# Fitting an antibody Fv to a bacterial mRNA interferase

This site posed a problem of mixed chemistry: a loop carrying proline, methionine and tryptophan between charged lysines, beside a strand and a helix that combine greasy and polar side chains. A binder had to cover the hydrophobic groups without stranding the polar ones.

The target, a bacterial mRNA interferase: MTKKSFPKRYEIFYADLNPTIGSEIKKVRPVVIISQNEMNKYLKTVVVCPLTSKLHPMWKSRIQIECAKTQSEIAIDQIRTISKQRLKKKIDSLAPDISAQLRFIITEMYGE

The starting Fv: VH: QVQLQQPGTELVKPGASVKLSCKASGYTFTFYNMHWVKQRPGQGLEWIGHILPFNGLTNYNEKFKRMATLTVDKSSSTAYMQLSSLTSEDSAVYYCARPDENLVHGGMYWGQGTSVTVSS VL: EIQMTQTTSSLSASLGDRVTISCRASQDISGYLNWYQQKPDGTVKLLIYYAKSLQSGVPSRFSGSGSGTDYSLTISNLEQEDIATYFCQQDNSIPLTFGGGTKLEIK

The predicted pose of the binder on its target:
Amino acid sequence: MTKKSFPKRYEIFYADLNPTIGSEIKKVRPVVIISQNEMNKYLKTVVVCPLTSKLHPMWKSRIQIECAKTQSEIAIDQIRTISKQRLKKKIDSLAPDISAQLRFIITEMYGE
Amino acid sequence: QVQLQQPGTELVKPGASVKLSCKASGYTFTFYNMHWVKQRPGQGLEWIGHILPFNGLTNYNEKFKRMATLTVDKSSSTAYMQLSSLTSEDSAVYYCARPDENLVHGGMYWGQGTSVTVSS
Amino acid sequence: EIQMTQTTSSLSASLGDRVTISCRASQDISGYLNWYQQKPDGTVKLLIYYAKSLQSGVPSRFSGSGSGTDYSLTISNLEQEDIATYFCQQDNSIPLTFGGGTKLEIK
């Protein structure tokens, strides 16, 4: 029985992404936690991908999903580290098949 | 190198169904959406929908929902589109396409297309 | 659904000419526009993505311009191999939509 709670990998939270600079995705919007749970438990930060309702299904860096009854996409090209203090309400978690696609695309963007 | 192989022609009678194939090679077939596009003679191009081979998840243009069915065979890296209850308006070239190699802001990489002729 | 319009359906030009093909969207598409070349044999190839970015392997005589609702493809120093039909396509929102095409012929 654990009394500590931390944001878990592949959970989706509303997050306040302001302030931002340039073309960074901004506003309060859903983000998916992509950092490993050891990081999420012990660090003050998490690594996330924001969700957006501006859909680009031809982009390899975007994954189409439905979140909170809204057609959305995970913007892997907008990976960022944020303070846990930016996280608000948890609203969902990724399905295993979507999380597998997300890991593949991250590897394509940052691997060889 | 990436290849999307489609048969060249299909001749079909009105009211019948046809299953078009698109065999993929040269990339990781399972994790990229496969798109399908229709081009009628002398007319523009219409996006039909896409399928993710990993889990079979589809998204259709509403115009085509009732006549097109997208499937895959992961073991042969082949995408399929079944068109049902064909009429002469369904005579067209049907392309499969995947996201091009650009990671962002990219377009489609296209197969060679299958010419479907529906005639009585 | 975003309507894409290429008002010129057919265009004739001479080798060495500079030609411009126009494409208009029914609403702002924020530069999310691609240009394709379809050869007479039906082969389709991406030329320009994100309105202005030249696809790898495409000759530099092809260029894209425009913003908002109005976009153009320019071919400078026209060559015989450029005989094709050219389509614009928006990827700002689904359903993805295409212009009607502009067929280019060499005199």
């Amino acid at each position: 029985m654990t009394k500590k709670s931390f944001p878990k990998r592949y959970e989706i939270f509303y997050a306040d992404l302001n302030p931002t600079i340039g073309s960074e995705i901004k506003k309060v919007r859903p983000v998916v936690i992509i950092s490993q749970n050891e990081m999420n438990k012990y660090l003050k930060t998490v690594v996330v991908c924001p969700l957006t309702s501006k859909l680009h299904p031809m982009w390899k860096s975007r994954i189409q999903i439905e979140c909170a009854k809204t057609q959305s996409e995970i913007a892997i090209d907008q990976i960022r580290t944020i303070s846990k203090q930016r996280l608000k309400k948890k609203i969902d978690s990724l399905a295993p098949d979507i999380s597998a696609q997300l890991r593949f695309i991250i590897t394509e963007m940052y691997g060889e | 190198q990436v290849q999307l192989q489609q048969p060249g022609t299909e001749l079909v009678k009105p009211g019948a169904s046809v299953k078009l194939s698109c065999k993929a090679s040269g990339y990781t077939f399972t994790f990229y959406n496969m798109h399908w596009v229709k081009q009628r003679p002398g007319q523009g191009l219409e996006w039909i929908g896409h399928i993710l081979p990993f889990n079979g998840l589809t998204n259709y243009n509403e115009k085509f929902k009732r006549m097109a069915t997208l499937t895959v065979d992961k073991s042969s890296s082949t995408a399929y589109m079944q068109l049902s209850s064909l009429t002469s308006e369904d005579s067209a070239v049907y392309y499969c396409a995947r996201p091009d190699e650009n990671l962002v802001h990219g377009g489609m990489y296209w197969g060679q297309g299958t010419s479907v002729t529906v005639s009585s | 659904e975003i309507q894409m319009t290429q008002t010129t359906s057919s265009l004739s030009a001479s080798l060495g000419d500079r030609v411009t093909i126009s494409c208009r969207a029914s609403q702002d598409i924020s530069g999310y526009l691609n240009w394709y070349q379809q050869k007479p044999d039906g082969t389709v190839k991406l030329l320009i993505y994100y309105a202005k970015s030249l696809q790898s392997g495409v000759p530099s005589r092809f260029s894209g311009s425009g913003s908002g609702t109005d976009y153009s493809l320019t071919i400078s120093n026209l060559e015989q191999e450029d005989i094709a039909t050219y389509f614009c396509q928006q990827d700002n929102s689904i359903p993805l939509t295409f212009g009607g095409g502009t067929k280019l012929e060499i005199k």

Nothing was measured, and every structure and effect here came from a predictive model. Binder residues are marked HC (heavy chain) or LC (light chain) and numbered sequentially along each chain; unmarked residues are the target's. Each round was compared with the template, the best design up to then.

## The LC rim and CDR-H3

Round 1, LC S30N + I94F, was predicted to be damaging. LC Ser30 had only grazed Lys54, while LC Ile94 lay against Leu55 and Pro57. The variant had no reliable pose, so crowding by the ring is only a guess, and neither change could be blamed alone.

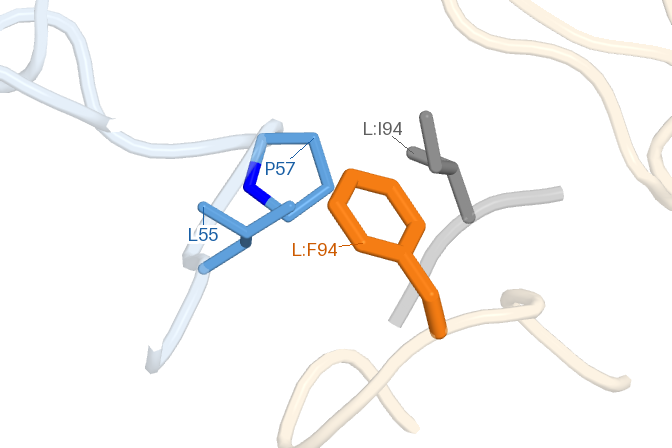
LC I94F near Leu55 and Pro57, with the old side chain gray, the new one orange and target residues blue. Only one of the repeated predictions is pictured each time, with dashes for its possible hydrogen bonds; a bond that most other predictions lack is treated as absent in the text.

With HC G107I in round 2, computed binding went down sharply. HC Gly107 had sat at the edge of Met58, and the variant could not be placed confidently. A branched side chain may not fit there, or the loop may need glycine's flexibility.

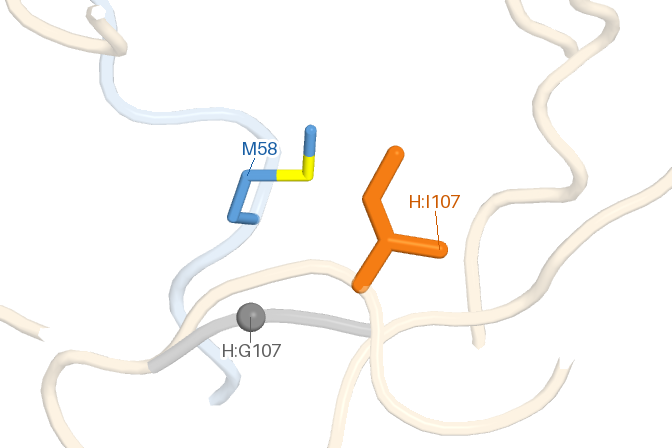
HC G107I beside Met58.

## CDR-H1 and CDR-H2, facing the strand and helix

HC L52F, in round 3, was predicted to be advantageous and entered the template. The leucine had touched only Gln101, whereas the ring also reached Ile63 and Gln64, apparently bridging helix and strand. HC Asn33 and HC His35 gained hydrogen bonds to the Pro57 backbone, and HC Tyr32 gained one to Lys60. Some helix contacts, at Asp97 and Phe104, were lost.

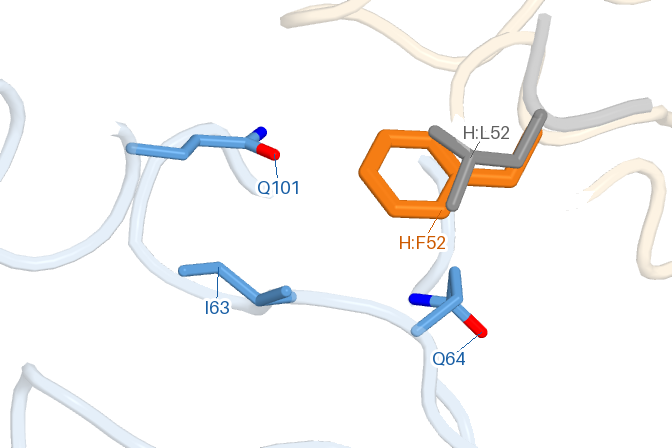
HC L52F with Ile63, Gln64 and Gln101, the old binder overlaid on the new pose.

Round 4 brought HC F31K, and computed binding went up, so it was kept. HC Phe31 had rested on Gln101 and Phe104; the lysine still leaned on Phe104, as its long aliphatic stem allows. HC Asn102 gained a backbone hydrogen bond with Lys60, while HC Glu101 lost its salt bridge to that residue. Lysine may suit a partly exposed spot better than a ring does.

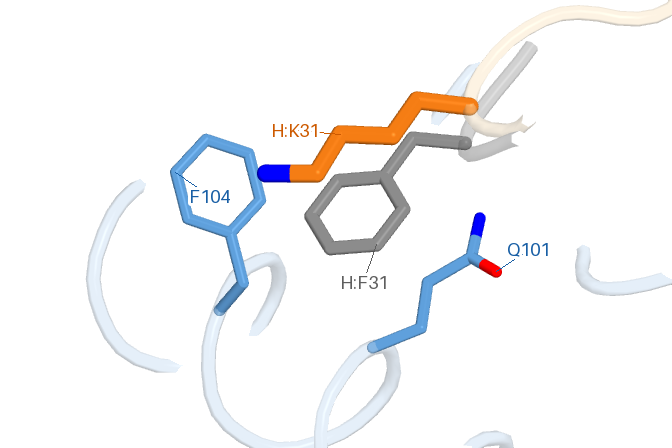
HC F31K next to Gln101 and Phe104.

Computed binding went down with HC F52I in round 5. Isoleucine held Gln64 but let go of Ile63 and Gln101, suggesting that hydrophobicity without the ring's reach was insufficient. A new salt bridge from HC Lys31 to Glu108 did not make up the difference.

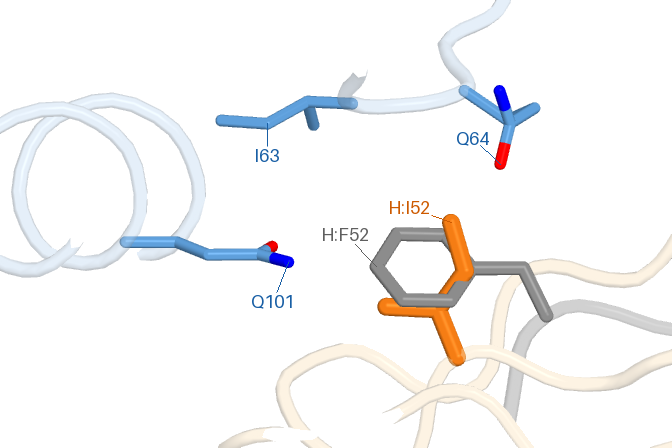
HC F52I among Ile63, Gln64 and Gln101.

Round 6, HC N33S, was predicted to be severely damaging. Serine preserved the hydrogen bond to the Pro57 backbone, but HC His35 lost its own, HC His50 left Gln64 and HC Phe52 left Ile63. The larger asparagine probably helped position these neighbours.

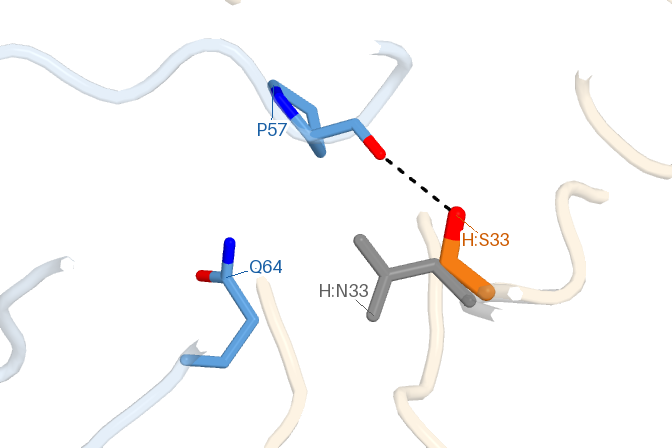
HC N33S near Pro57 and Gln64.

## CDR-L3 and the His56–Trp59 stretch

In round 7, LC S93G sent computed binding down. Neither residue had a lasting target contact, yet HC His105 came off Trp59 and LC Tyr32 off His56. Glycine may have loosened the loop and disturbed the packing around it.

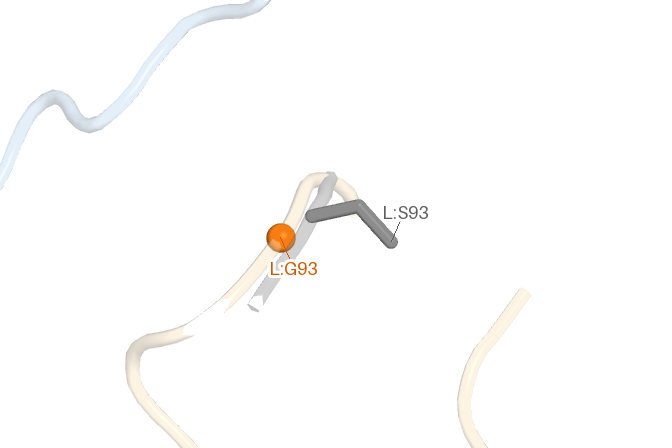
LC S93G, with no target residue close enough to draw.

LC D91H + S93G, round 8, was predicted to be damaging. LC Asp91 had hydrogen-bonded to Trp59 and, through backbone, to His56; histidine kept only the packing on Met58. LC Gly93 brushed Leu55 and Pro57, and HC Phe52 lost Ile63 and Gln64. Since the glycine was unfavourable alone, this said little about the histidine.

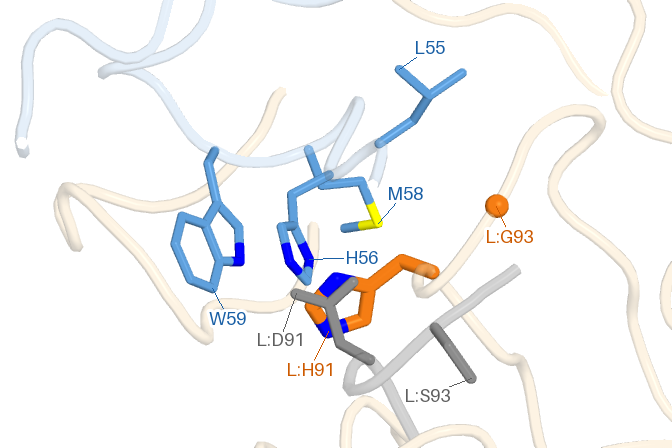
LC D91H + S93G with Leu55, His56, Met58 and Trp59.

## The tip of CDR-H3

Round 9 paired HC L103V + V104P, and computed binding went down. HC Leu103 had made backbone hydrogen bonds with Lys60 and Ser61 while packing on Lys60 and Met109; valine retained only a backbone bond to Lys60. At HC position 104, proline gave up valine's packing on Trp59. Either the shorter side chain or proline's constrained backbone could have spoiled the fit.

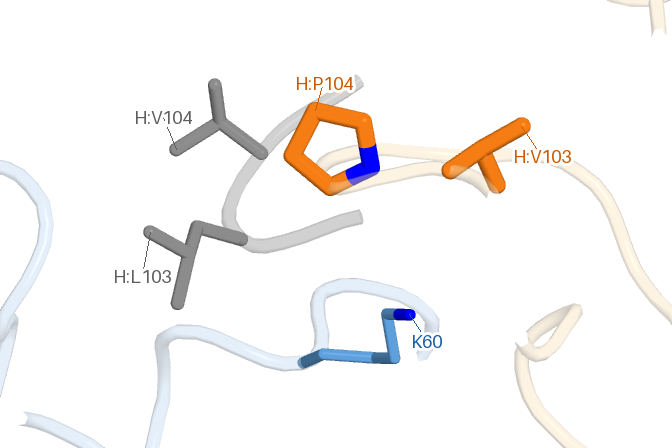
HC L103V + V104P at Lys60, the old binder overlaid on the new pose.

The prediction for round 10, HC N102L + H105R, was strongly damaging. The backbone bond from HC Asn102 to Lys60 and the packing of HC His105 on Trp59 both faded to glancing contacts, and LC Asp91 lost its bond to Trp59. Arginine may also have been unwelcome near the target's lysines, though the changes were not separated.

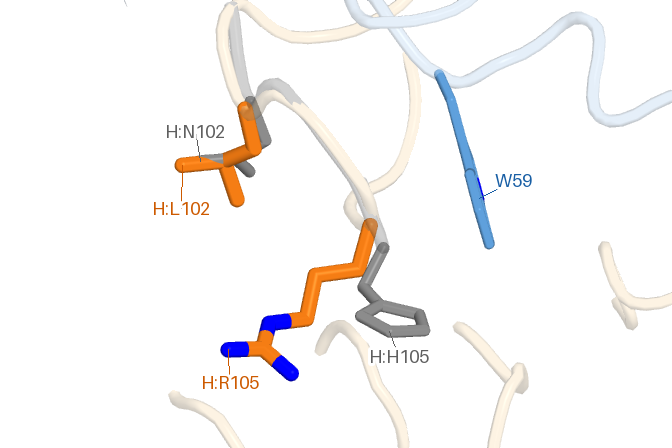
HC N102L + H105R beside Trp59.

## CDR-H2 and the LC side of Met58

Computed binding went down steeply in round 11 with HC N55S + L57N. HC Asn55 had bonded to the Gln64 backbone, and HC Leu57 had covered Gln64, Ile65 and Glu66. Serine turned to Gln101, while the new asparagine took over the backbone bond and touched Ile98. HC Phe52 also lost Ile63, so the new polar contacts seemed a poor trade for packing along the strand.

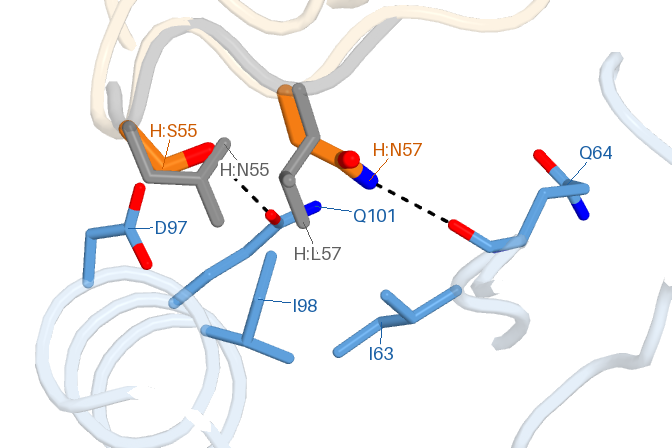
HC N55S + L57N with Ile63, Gln64, Asp97, Ile98 and Gln101, the old binder overlaid on the new pose.

Round 12 combined HC F54V + LC D91H; computed binding went up, and both joined the template. Valine touched Asp97 and Ile98 as phenylalanine had, and HC Asn55 now reached Ile98 too. LC His91 lost the bond to Trp59 but kept the His56 backbone bond and Met58 packing. Less bulk at the helix or less charge beside methionine might have helped, but neither change was tested alone.

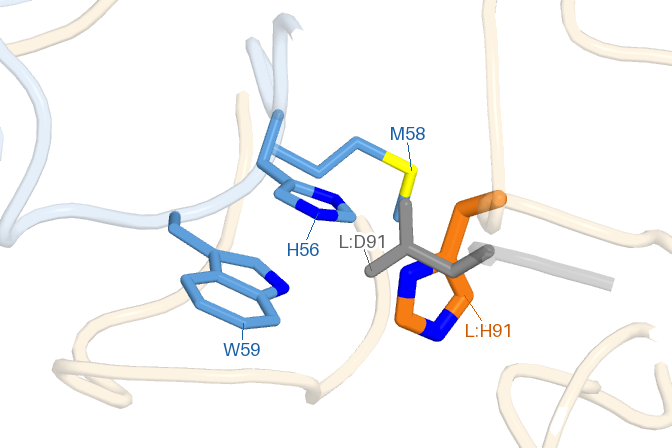
LC D91H with His56, Met58 and Trp59.

LC N34E was predicted to be tolerated in round 13, with no real gain, and the template stayed as it was. Both side chains only skimmed Met58. Gains elsewhere, including a bond from HC His105 to Ser61, apparently balanced losses such as the one from HC Tyr32 to Lys60.

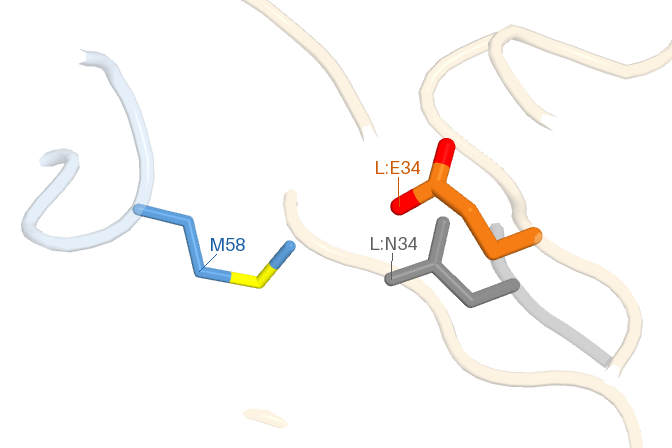
LC N34E near Met58.

## The HC loops and the LC rim

Round 14, HC V104M + LC S30D, left computed binding essentially unchanged and was not adopted. Methionine stayed on Trp59, adding a backbone bond to it and packing on Asp77, while LC position 30 remained clear of the target. LC Tyr32 and LC His91 both lost His56, perhaps cancelling any benefit.

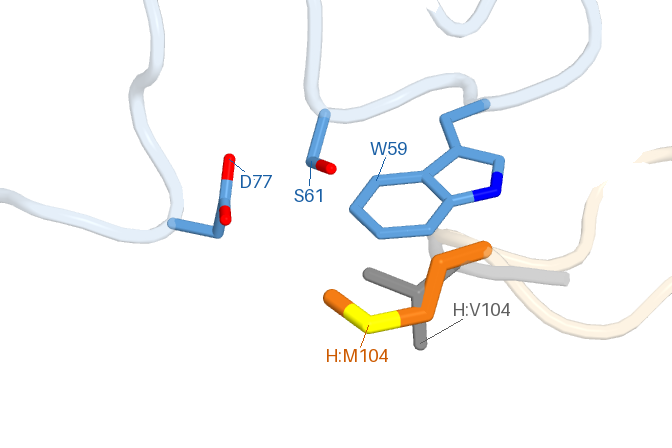
HC V104M with Trp59, Ser61 and Asp77.

HC F52N, in round 15, was predicted to be damaging. Asparagine bonded to the Gln64 backbone but surrendered the ring's packing on Ile63, Gln64 and Gln101. Like leucine and isoleucine, it was probably too small to span them.

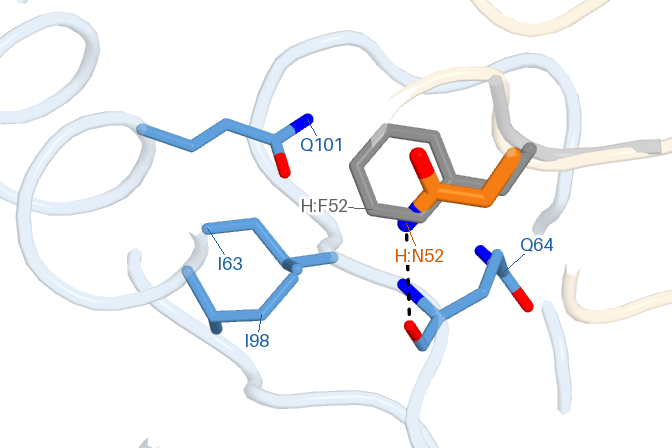
HC F52N with Ile63, Gln64, Ile98 and Gln101.

For HC G106K in round 16, computed binding went down a long way. Both residues scarcely met Met58, and LC Tyr32 lost His56. These contacts hardly explain so large a fall; the loop's shape may depend on glycine.

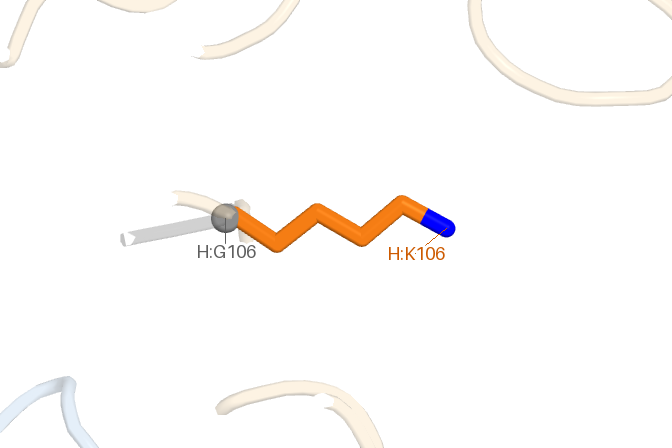
HC G106K, with no target residue close enough to draw.

## What the target wants

The best design came from round 12, carried HC F31K + L52F + F54V + LC D91H, and was predicted to bind far better than the start.

Its sequence: VH: QVQLQQPGTELVKPGASVKLSCKASGYTFTKYNMHWVKQRPGQGLEWIGHIFPVNGLTNYNEKFKRMATLTVDKSSSTAYMQLSSLTSEDSAVYYCARPDENLVHGGMYWGQGTSVTVSS VL: EIQMTQTTSSLSASLGDRVTISCRASQDISGYLNWYQQKPDGTVKLLIYYAKSLQSGVPSRFSGSGSGTDYSLTISNLEQEDIATYFCQQHNSIPLTFGGGTKLEIK

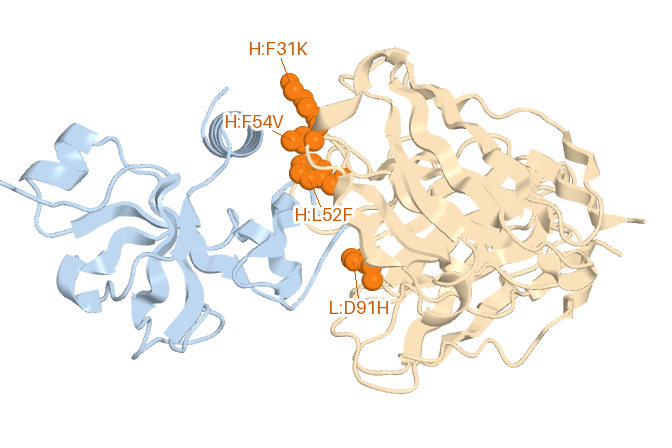
The final complex, with the target pale blue, the binder pale orange and the changed side chains as orange spheres.

The predictions favoured enclosing the target's Leu55–Ser61 loop. HC Asn33 and HC His35 supplied hydrogen bonds to the Pro57 backbone, LC Ile94 covered Leu55 and Pro57, and HC Pro99, HC Met108, LC His91 and LC Leu96 surrounded Met58. Trp59 took a hydrophobic residue at HC position 104 and rings from HC His105 and LC Tyr32, while HC Leu103 paired backbones with Lys60 and Ser61.

Across the strand and helix, they favoured phenylalanine at HC position 52 over every smaller residue tried, flanked by the hydrogen-bonding HC Asn55 and hydrophobic HC Leu57. Lysine was preferred to phenylalanine at HC position 31, and valine sufficed at HC position 54 alongside LC His91.

They argued against replacing HC Gly106 or HC Gly107 with large residues, shortening HC Asn33, putting glycine at LC position 93, and trading broad packing for isolated polar contacts.